Biochemist: The target is an iron chaperone from Lactococcus, with this sequence: MTAEDYYATLDSSQDPHVLALRKLIMENAQVEELIAWSMPTFKLKATGKNFLSIKATKKFVSLYIFQDKGGDSVQQEIIFDTFKDYAPSTGGGGQMITVRFDYKKNLPEQLLKDFIQFQVKAVTEK

The starting nanobody, numbered sequentially along its chain, is: QVQLQESGGGLVQPGGSLRLSCAASGTTSIIYLMGWYRQAPGKERELVASIFLSGYANYAESVEGRFTISRDNVKNTLYLQMNSLKPEDTAMYYCRDFTGDSWGQGTQVTVSS

A model of the two together, with the target as the first chain:
């Protein structure tokens, strides 16, 4: 399965949010897009590491935000504060944080752009 | 390494107002996210407000509606306008650059009659 195959499965209720989120990621980070865990996964070119993943559900699109192994309590605080209205949760043994964007609400495009730009610098300049 | 200098703290009566400033210097790098923390005696340091380069701001529930964070990207200066101050707002207030993970030295705010 290619990333394009994944996006081709989306219906008209999903397309606006999922494709906009993909575009925001591609425009604000130097990434390689691939399929991992059966979903679009973006590796940051500067580090070669997983940076973000997206997963379309019936009612919302999930953004998975990867952290270094063992997690980072400061980074988790920032993400939970930034996306407090978007149902943030931890997963993968603390290796990632999930945020969720309901298809019936506007995608917070400026917030996402701001966060992606911040996150790129935070993970490449540690 | 960015240098952060807070100012504007002081003694104020309940219901009063203060405006904190934090000047950032020593860098030409973009500062994407800045914020204010506070620490009251005997308590842990807590995030009060944060603001992205674009002006998108987040607030702790305890200060929402009373405090306003802002930034001047030309001067590289962060502000916290504190209105309707309460005794529980008494704390040392710290500026933070989340991008470079730098802290200021703090400025004391005391709300007492």
């Amino acid at each position: 399965m290619t990333a394009e195959d994944y996006y081709a499965t989306l219906d008209s209720s999903q397309d606006p949010h999922v494709l906009a989120l993909r575009k925001l990621i591609m425009e604000n980070a130097q990434v390689e897009e691939l399929i991992a865990w059966s979903m679009p996964t973006f590796k940051l070119k500067a580090t070669g590491k997983n940076f973000l993943s997206i997963k379309a559900t019936k009612k919302f699109v999930s953004l998975y935000i990867f952290q270094d192994k063992g997690g980072d309590s400061v980074q988790q605080e920032i993400i939970f504060d930034t996306f407090k209205d978007y149902a943030p949760s931890t997963g993968g043994g603390g290796q990632m944080i999930t945020v969720r964007f309901d298809y019936k609400k506007n995608l917070p495009e400026q917030l996402l752009k701001d966060f992606i730009q911040f996150q790129v610098k935070a993970v490449t300049e540690k | 390494q960015v240098q952060l200098q807070e100012s504007g703290g002081g003694l104020v009566q309940p219901g009063g107002s203060l405006r904190l400033s934090c000047a950032a210097s020593g860098t030409t790098s973009i500062i994407y996210l800045m914020g204010w923390y506070r620490q009251a005696p005997g308590k842990e340091r807590e995030l009060v407000a944060s603001i992205f380069l674009s002006g998108y701001a987040n607030y702790a529930e305890s200060v929402e509606g009373r405090f306003t964070i802002s930034r001047d990207n030309v001067k590289n200066t962060l502000y916290l306008q504190m209105n309707s101050l309460k005794p529980e707002d008494t704390a040392m207030y710290y500026c933070r650059d989340f991008t470079g993970d730098s802290w200021g030295q703090g400025t004391q705010v005391t709300v007492s009659s």

Structural biologist: All structures and outcomes here come from a prediction model rather than measurement, so real binding may differ.

Biochemist: Take the nanobody's S to Y at position 54, in CDR2. The serine rests against the target's Q110 and hydrogen-bonds to D114. What happens?

Structural biologist: The swap is predicted to be tolerated, with no real gain. Tyrosine lies against the target's K113, D114 and Q117, hydrogen-bonding to Q117 and making a backbone bond with D114. The nanobody's Y56 also bonds to D114, but its contacts with the target's E77 and D81 disappear, perhaps cancelling the gains. The starting design remains the current lead.

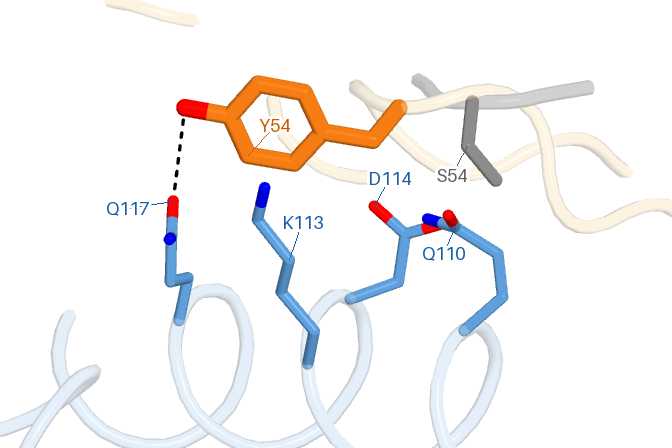
S to Y at position 54 beside Q110, K113, D114 and Q117, with the old side chain gray, the new one orange and target residues blue. Only one of the repeated predictions is pictured each time, with dashes for its possible hydrogen bonds; a bond that most other predictions lack is treated as absent in the text.

Biochemist: In CDR1, Y32 lies against the target's Q117, F118 and K121. What about Y to R at position 32?

Structural biologist: That is strongly disfavored by the calculation, and the model cannot place the nanobody reliably. Arginine probably fails to replace the ring against F118, and brings positive charge toward K121.

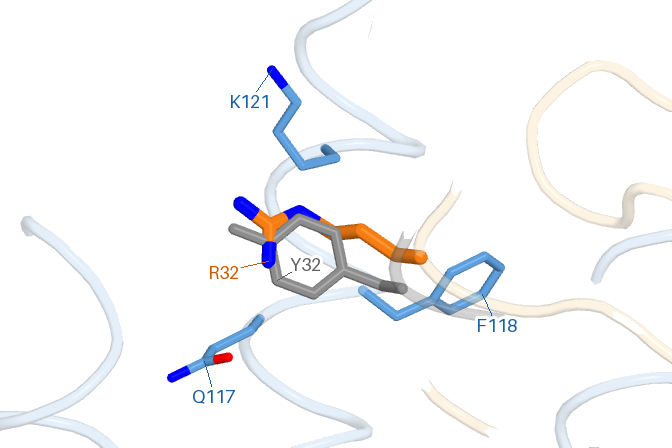
Y to R at position 32, with the target's Q117, F118 and K121.

Biochemist: And S to D at position 29, a CDR1 residue with no lasting hold on the target?

Structural biologist: This variant is about as likely to bind as the current lead, by the model. The aspartate sits near the target's similarly charged E125, and the nanobody's L47 shifts from D81 to E77 while its S50 loses a bond to D81. Position 29 may be too peripheral to matter much.

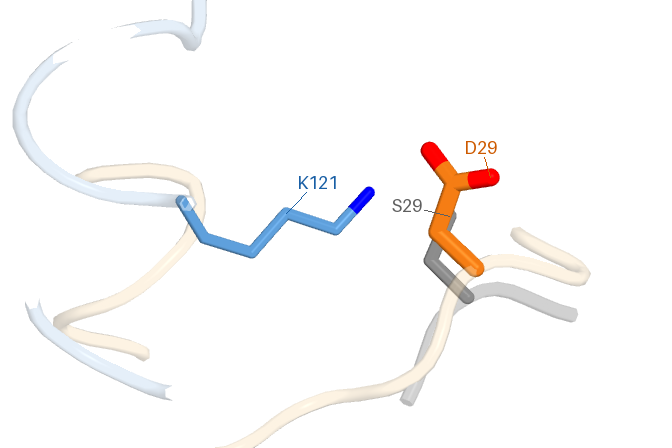
S to D at position 29, with the target's K121.

Biochemist: What does Y to W at position 32 do, where tyrosine meets the target's Q117, F118 and K121?

Structural biologist: It is predicted to impair binding. Tryptophan touches the same residues, so the contacts don't explain the loss. The larger ring may simply fit less well.

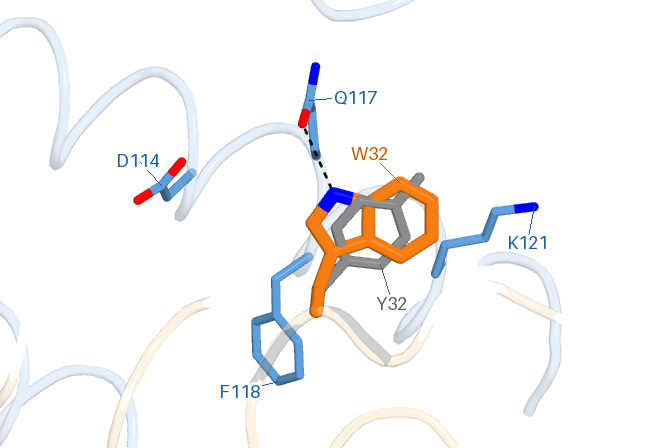
Y to W at position 32, with the target's D114, Q117, F118 and K121.

Biochemist: In CDR3, T99 leans on the target's K121. How does T to R at position 99 fare?

Structural biologist: The variant is far less likely to bind, by the model, and no dependable arrangement of the complex emerges. A long, positive side chain beside that lysine would be expected to repel it.

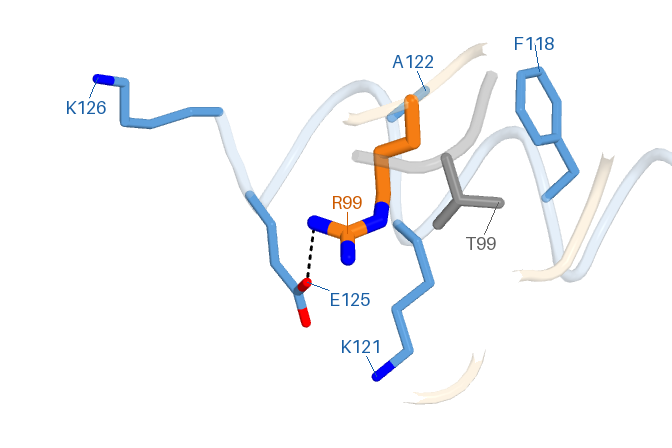
T to R at position 99, with the target's F118, K121, A122, E125 and K126.

Biochemist: Suppose we make Y to T at position 32, replacing the ring that contacts the target's Q117, F118 and K121.

Structural biologist: That is predicted to be severely damaging. Threonine only grazes F118 and seems too short to cover the patch. Together with arginine and tryptophan, it suggests that this site wants an aromatic ring of tyrosine's size.

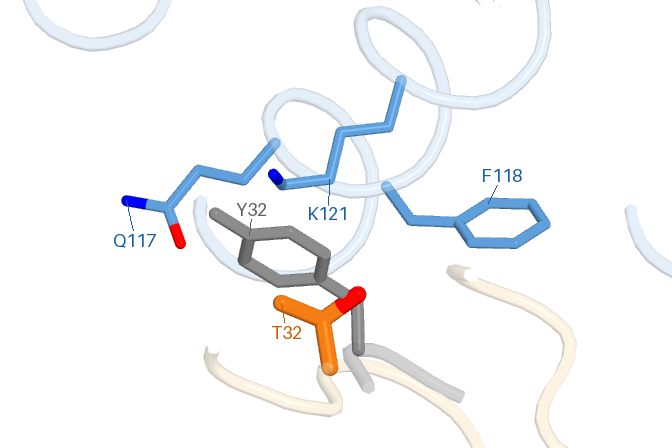
Y to T at position 32, with the target's Q117, F118 and K121.

Biochemist: F98 in CDR3 nestles against the target's I78 and F118. What about F to L at position 98?

Structural biologist: It is roughly level with the current lead by the score, and isn't kept. Leucine holds on to I78 while the nanobody's T99 picks up F118, though hydrogen bonds to the target's E77 and D81 are lost. A sizeable hydrophobic side chain apparently suffices, even without a ring.

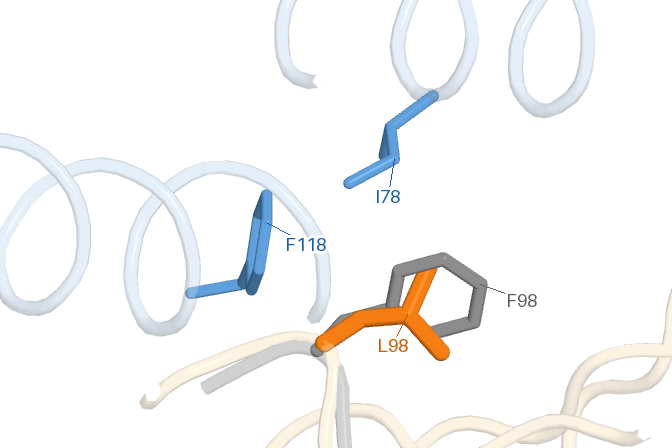
F to L at position 98, with the target's I78 and F118.

Biochemist: And S to D at position 54, where serine touches the target's Q110 and bonds to D114?

Structural biologist: The calculation disfavors it heavily and gives no trustworthy binding geometry. The likely cause is a negative charge placed beside the negative D114, a conflict that neither serine nor tyrosine creates.

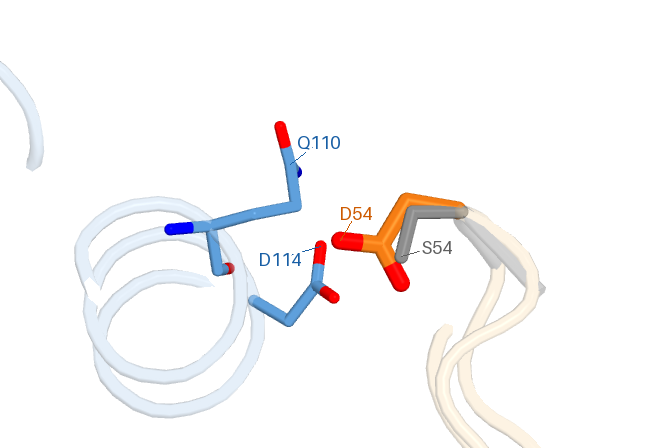
S to D at position 54, laid onto the earlier design's pose, with the target's Q110 and D114.

Biochemist: L33 in CDR1 touches the target's F118. What comes of L to I at position 33?

Structural biologist: The variant is inferior by the score. Isoleucine still reaches F118, but the nanobody's F52 and F98 both lose touch with it. Branching closer to the backbone may disturb how those side chains gather around the target's ring.

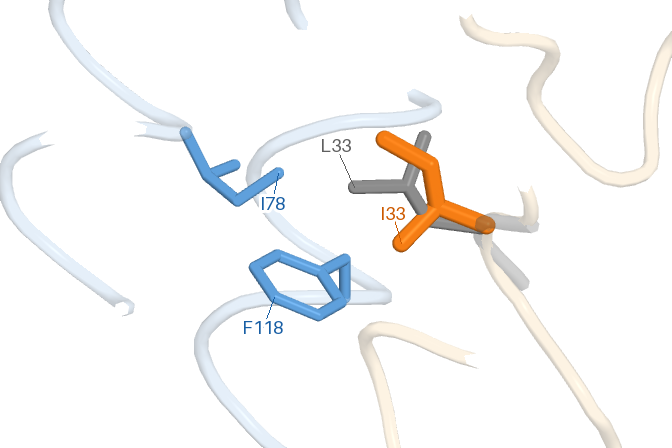
L to I at position 33, with the target's I78 and F118.

Biochemist: How about F to T at position 98, in place of the ring against the target's I78 and F118?

Structural biologist: That is predicted to be damaging. Threonine still touches both, and the changes elsewhere match those seen with leucine, so the contacts alone don't account for it. Presumably a small, partly polar residue buries less of this oily surface.

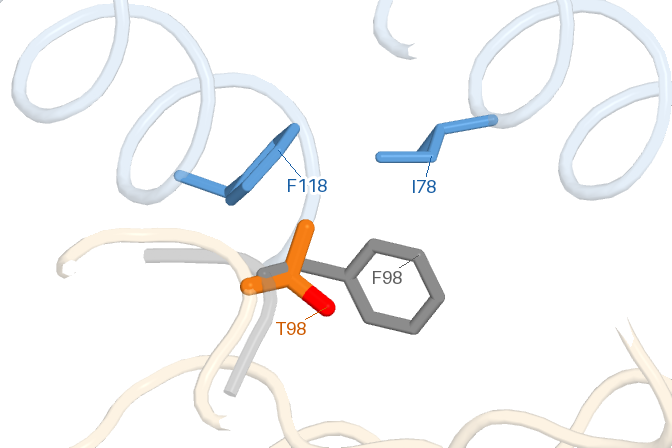
F to T at position 98, with the target's I78 and F118.

Biochemist: What of S to G at position 54, where the serine meets the target's Q110 and D114?

Structural biologist: It is predicted to improve binding, and this variant becomes the current lead. Glycine only brushes those residues. The nanobody's Y56 gains a backbone hydrogen bond with D114, while the bonds from its Y37 to E77 and its S50 to D81 go. Tyrosine at 54 brings those same bond changes without benefit, so glycine's edge may be backbone freedom that lets the loop settle.

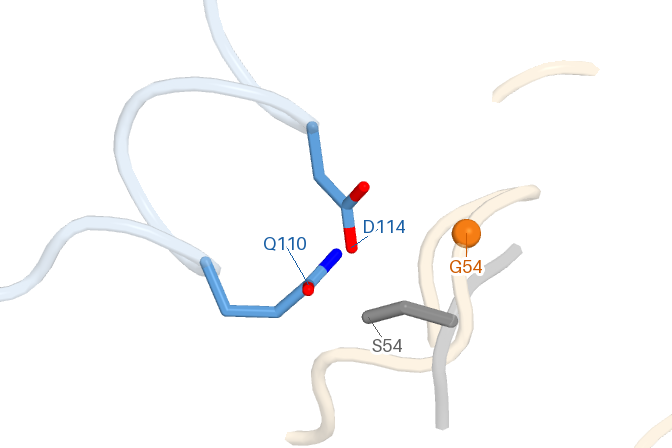
S to G at position 54, with the target's Q110 and D114.

Biochemist: In that design, F52 of CDR2 sits against the target's T82, D114, F115 and F118. What does F to W at position 52 do?

Structural biologist: The swap is favored by the calculation and joins G54 in the current lead. Tryptophan keeps those contacts, reaches L111 and hydrogen-bonds to T82. Its broader ring probably fills this largely hydrophobic site better, while offering a hydrogen-bond donor that phenylalanine lacks. The nanobody's S50 and N58 now engage D81 as its L47 lets go, its L33 leaves F118, and the backbone bond with D114 passes from Y56 to G54.

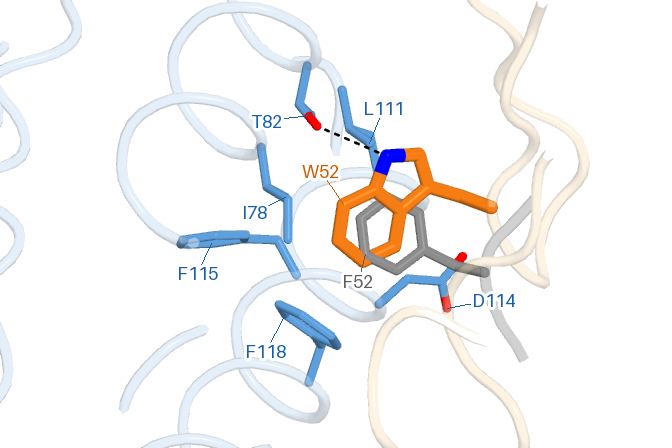
F to W at position 52, with the target's I78, T82, L111, D114, F115 and F118.

Biochemist: N58, also in CDR2, now rests on the target's D81. And N to D at position 58?

Structural biologist: That variant is markedly inferior by the score. The aspartate forms a salt bridge with the target's K84, but it also sits close to D81, which loses its bond to the nanobody's S50. Repulsion between the acids seems to outweigh the bridge.

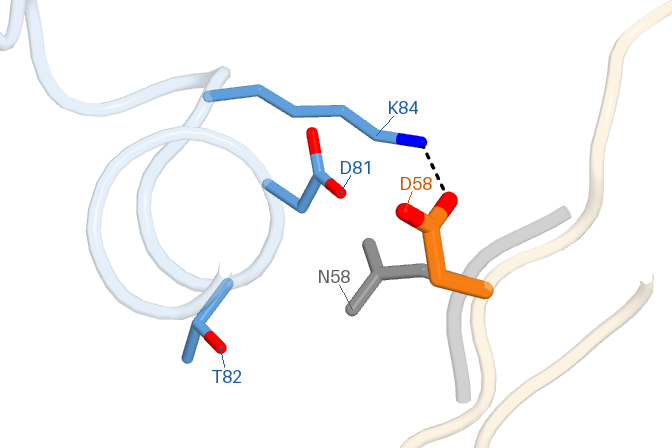
N to D at position 58, with the target's D81, T82 and K84.

Biochemist: R96 in CDR3 just skims the target's V74. What about R to V at position 96?

Structural biologist: It makes the nanobody less likely to bind, by the model. Valine has no consistent contact with the target, although the nanobody's L33 regains F118 and its Y37 and L47 meet E77. Those changes don't explain the drop. Arginine might support the loop's shape or complement the acidic target surface.

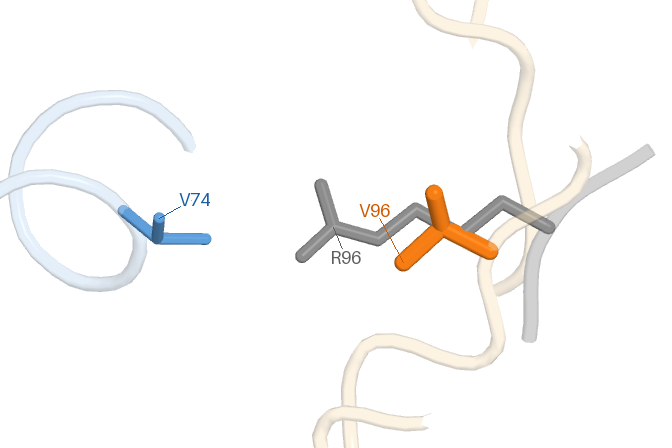
R to V at position 96, with the target's V74.

Biochemist: In the current lead, F98 lies against the target's I78. How does F to Q at position 98 turn out?

Structural biologist: It is predicted to impair binding. Glutamine makes only glancing contact with I78 and F118, and the nanobody's S50 and N58 release D81. With leucine tolerated and threonine disfavored, the position appears to need hydrophobic bulk.

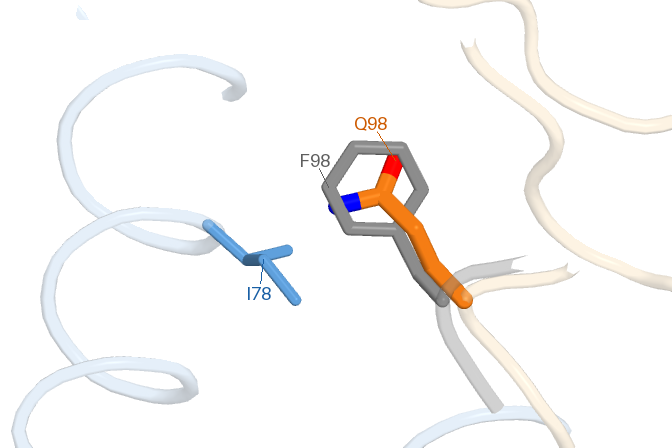
F to Q at position 98, with the target's I78.

Biochemist: And T to D at position 99, where threonine touches the target's K121?

Structural biologist: This is predicted to be advantageous, and it is carried into the current lead. Aspartate lies against F118 and K121 and forms a salt bridge with the lysine. The nanobody's I30 adds a backbone hydrogen bond with K121, and its L33 returns to F118. Since arginine fares so badly here, charge complementarity is the likely reason.

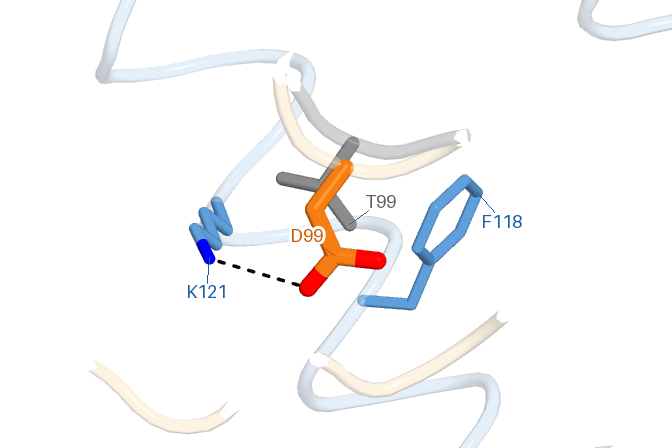
T to D at position 99, with the target's F118 and K121.

Biochemist: L53 in CDR2 hardly reaches the target's D114. What happens with L to F at position 53?

Structural biologist: The calculation neither favors nor disfavors it, so leucine stays. Phenylalanine is just as loosely in touch with D114. The nanobody's Y32 gains contact with that residue, while its S50 loses the bond to D81. The extra bulk seems to find little to rest on.

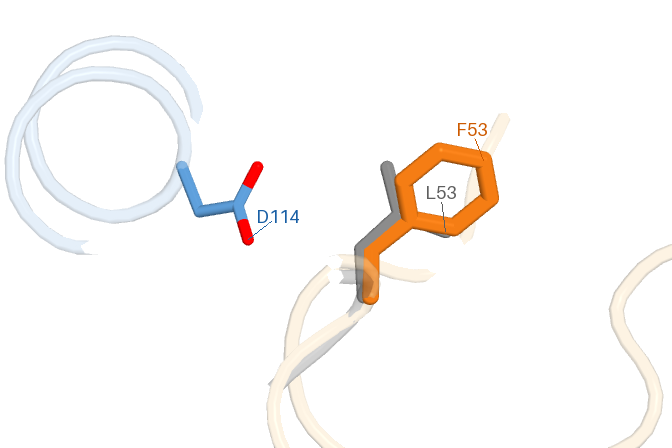
L to F at position 53, with the target's D114.

Biochemist: Which design comes out best overall?

Structural biologist: The one combining S to G at position 54, F to W at position 52 and T to D at position 99. It is far superior to the start by the score, and its interface is predicted with confidence. Its sequence is: QVQLQESGGGLVQPGGSLRLSCAASGTTSIIYLMGWYRQAPGKERELVASIWLGGYANYAESVEGRFTISRDNVKNTLYLQMNSLKPEDTAMYYCRDFDGDSWGQGTQVTVSS

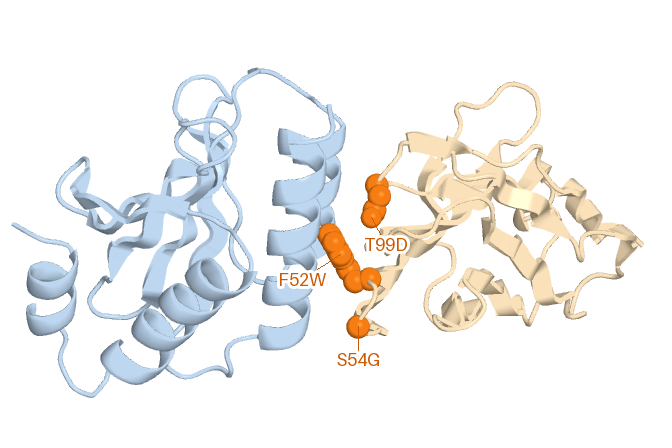
The final complex, with the target pale blue, the nanobody pale orange and the side chains that differ from the start as orange spheres.

Biochemist: So what does this target want from a binder?

Structural biologist: The predictions favor close packing on the helical surface around the target's I78, L111, F115 and F118. On the nanobody, that means tryptophan at 52, which also bonds to the target's T82, tyrosine at 32, leucine at 33, and phenylalanine or leucine at 98, with Y56 covering the target's L111. Around that core, they favor glycine at 54 beside the target's D114, aspartate at 99 facing its K121, and neutral polar residues at 50 and 58 against its D81. Arginine is best retained at 96, while 29 and 53 look more forgiving.

They argue against acids at 54 or 58, arginine at 32 or 99, threonine or tryptophan at 32, isoleucine at 33 and polar side chains at 98. An added charge is expected to help only when it suits all its close neighbors on the target.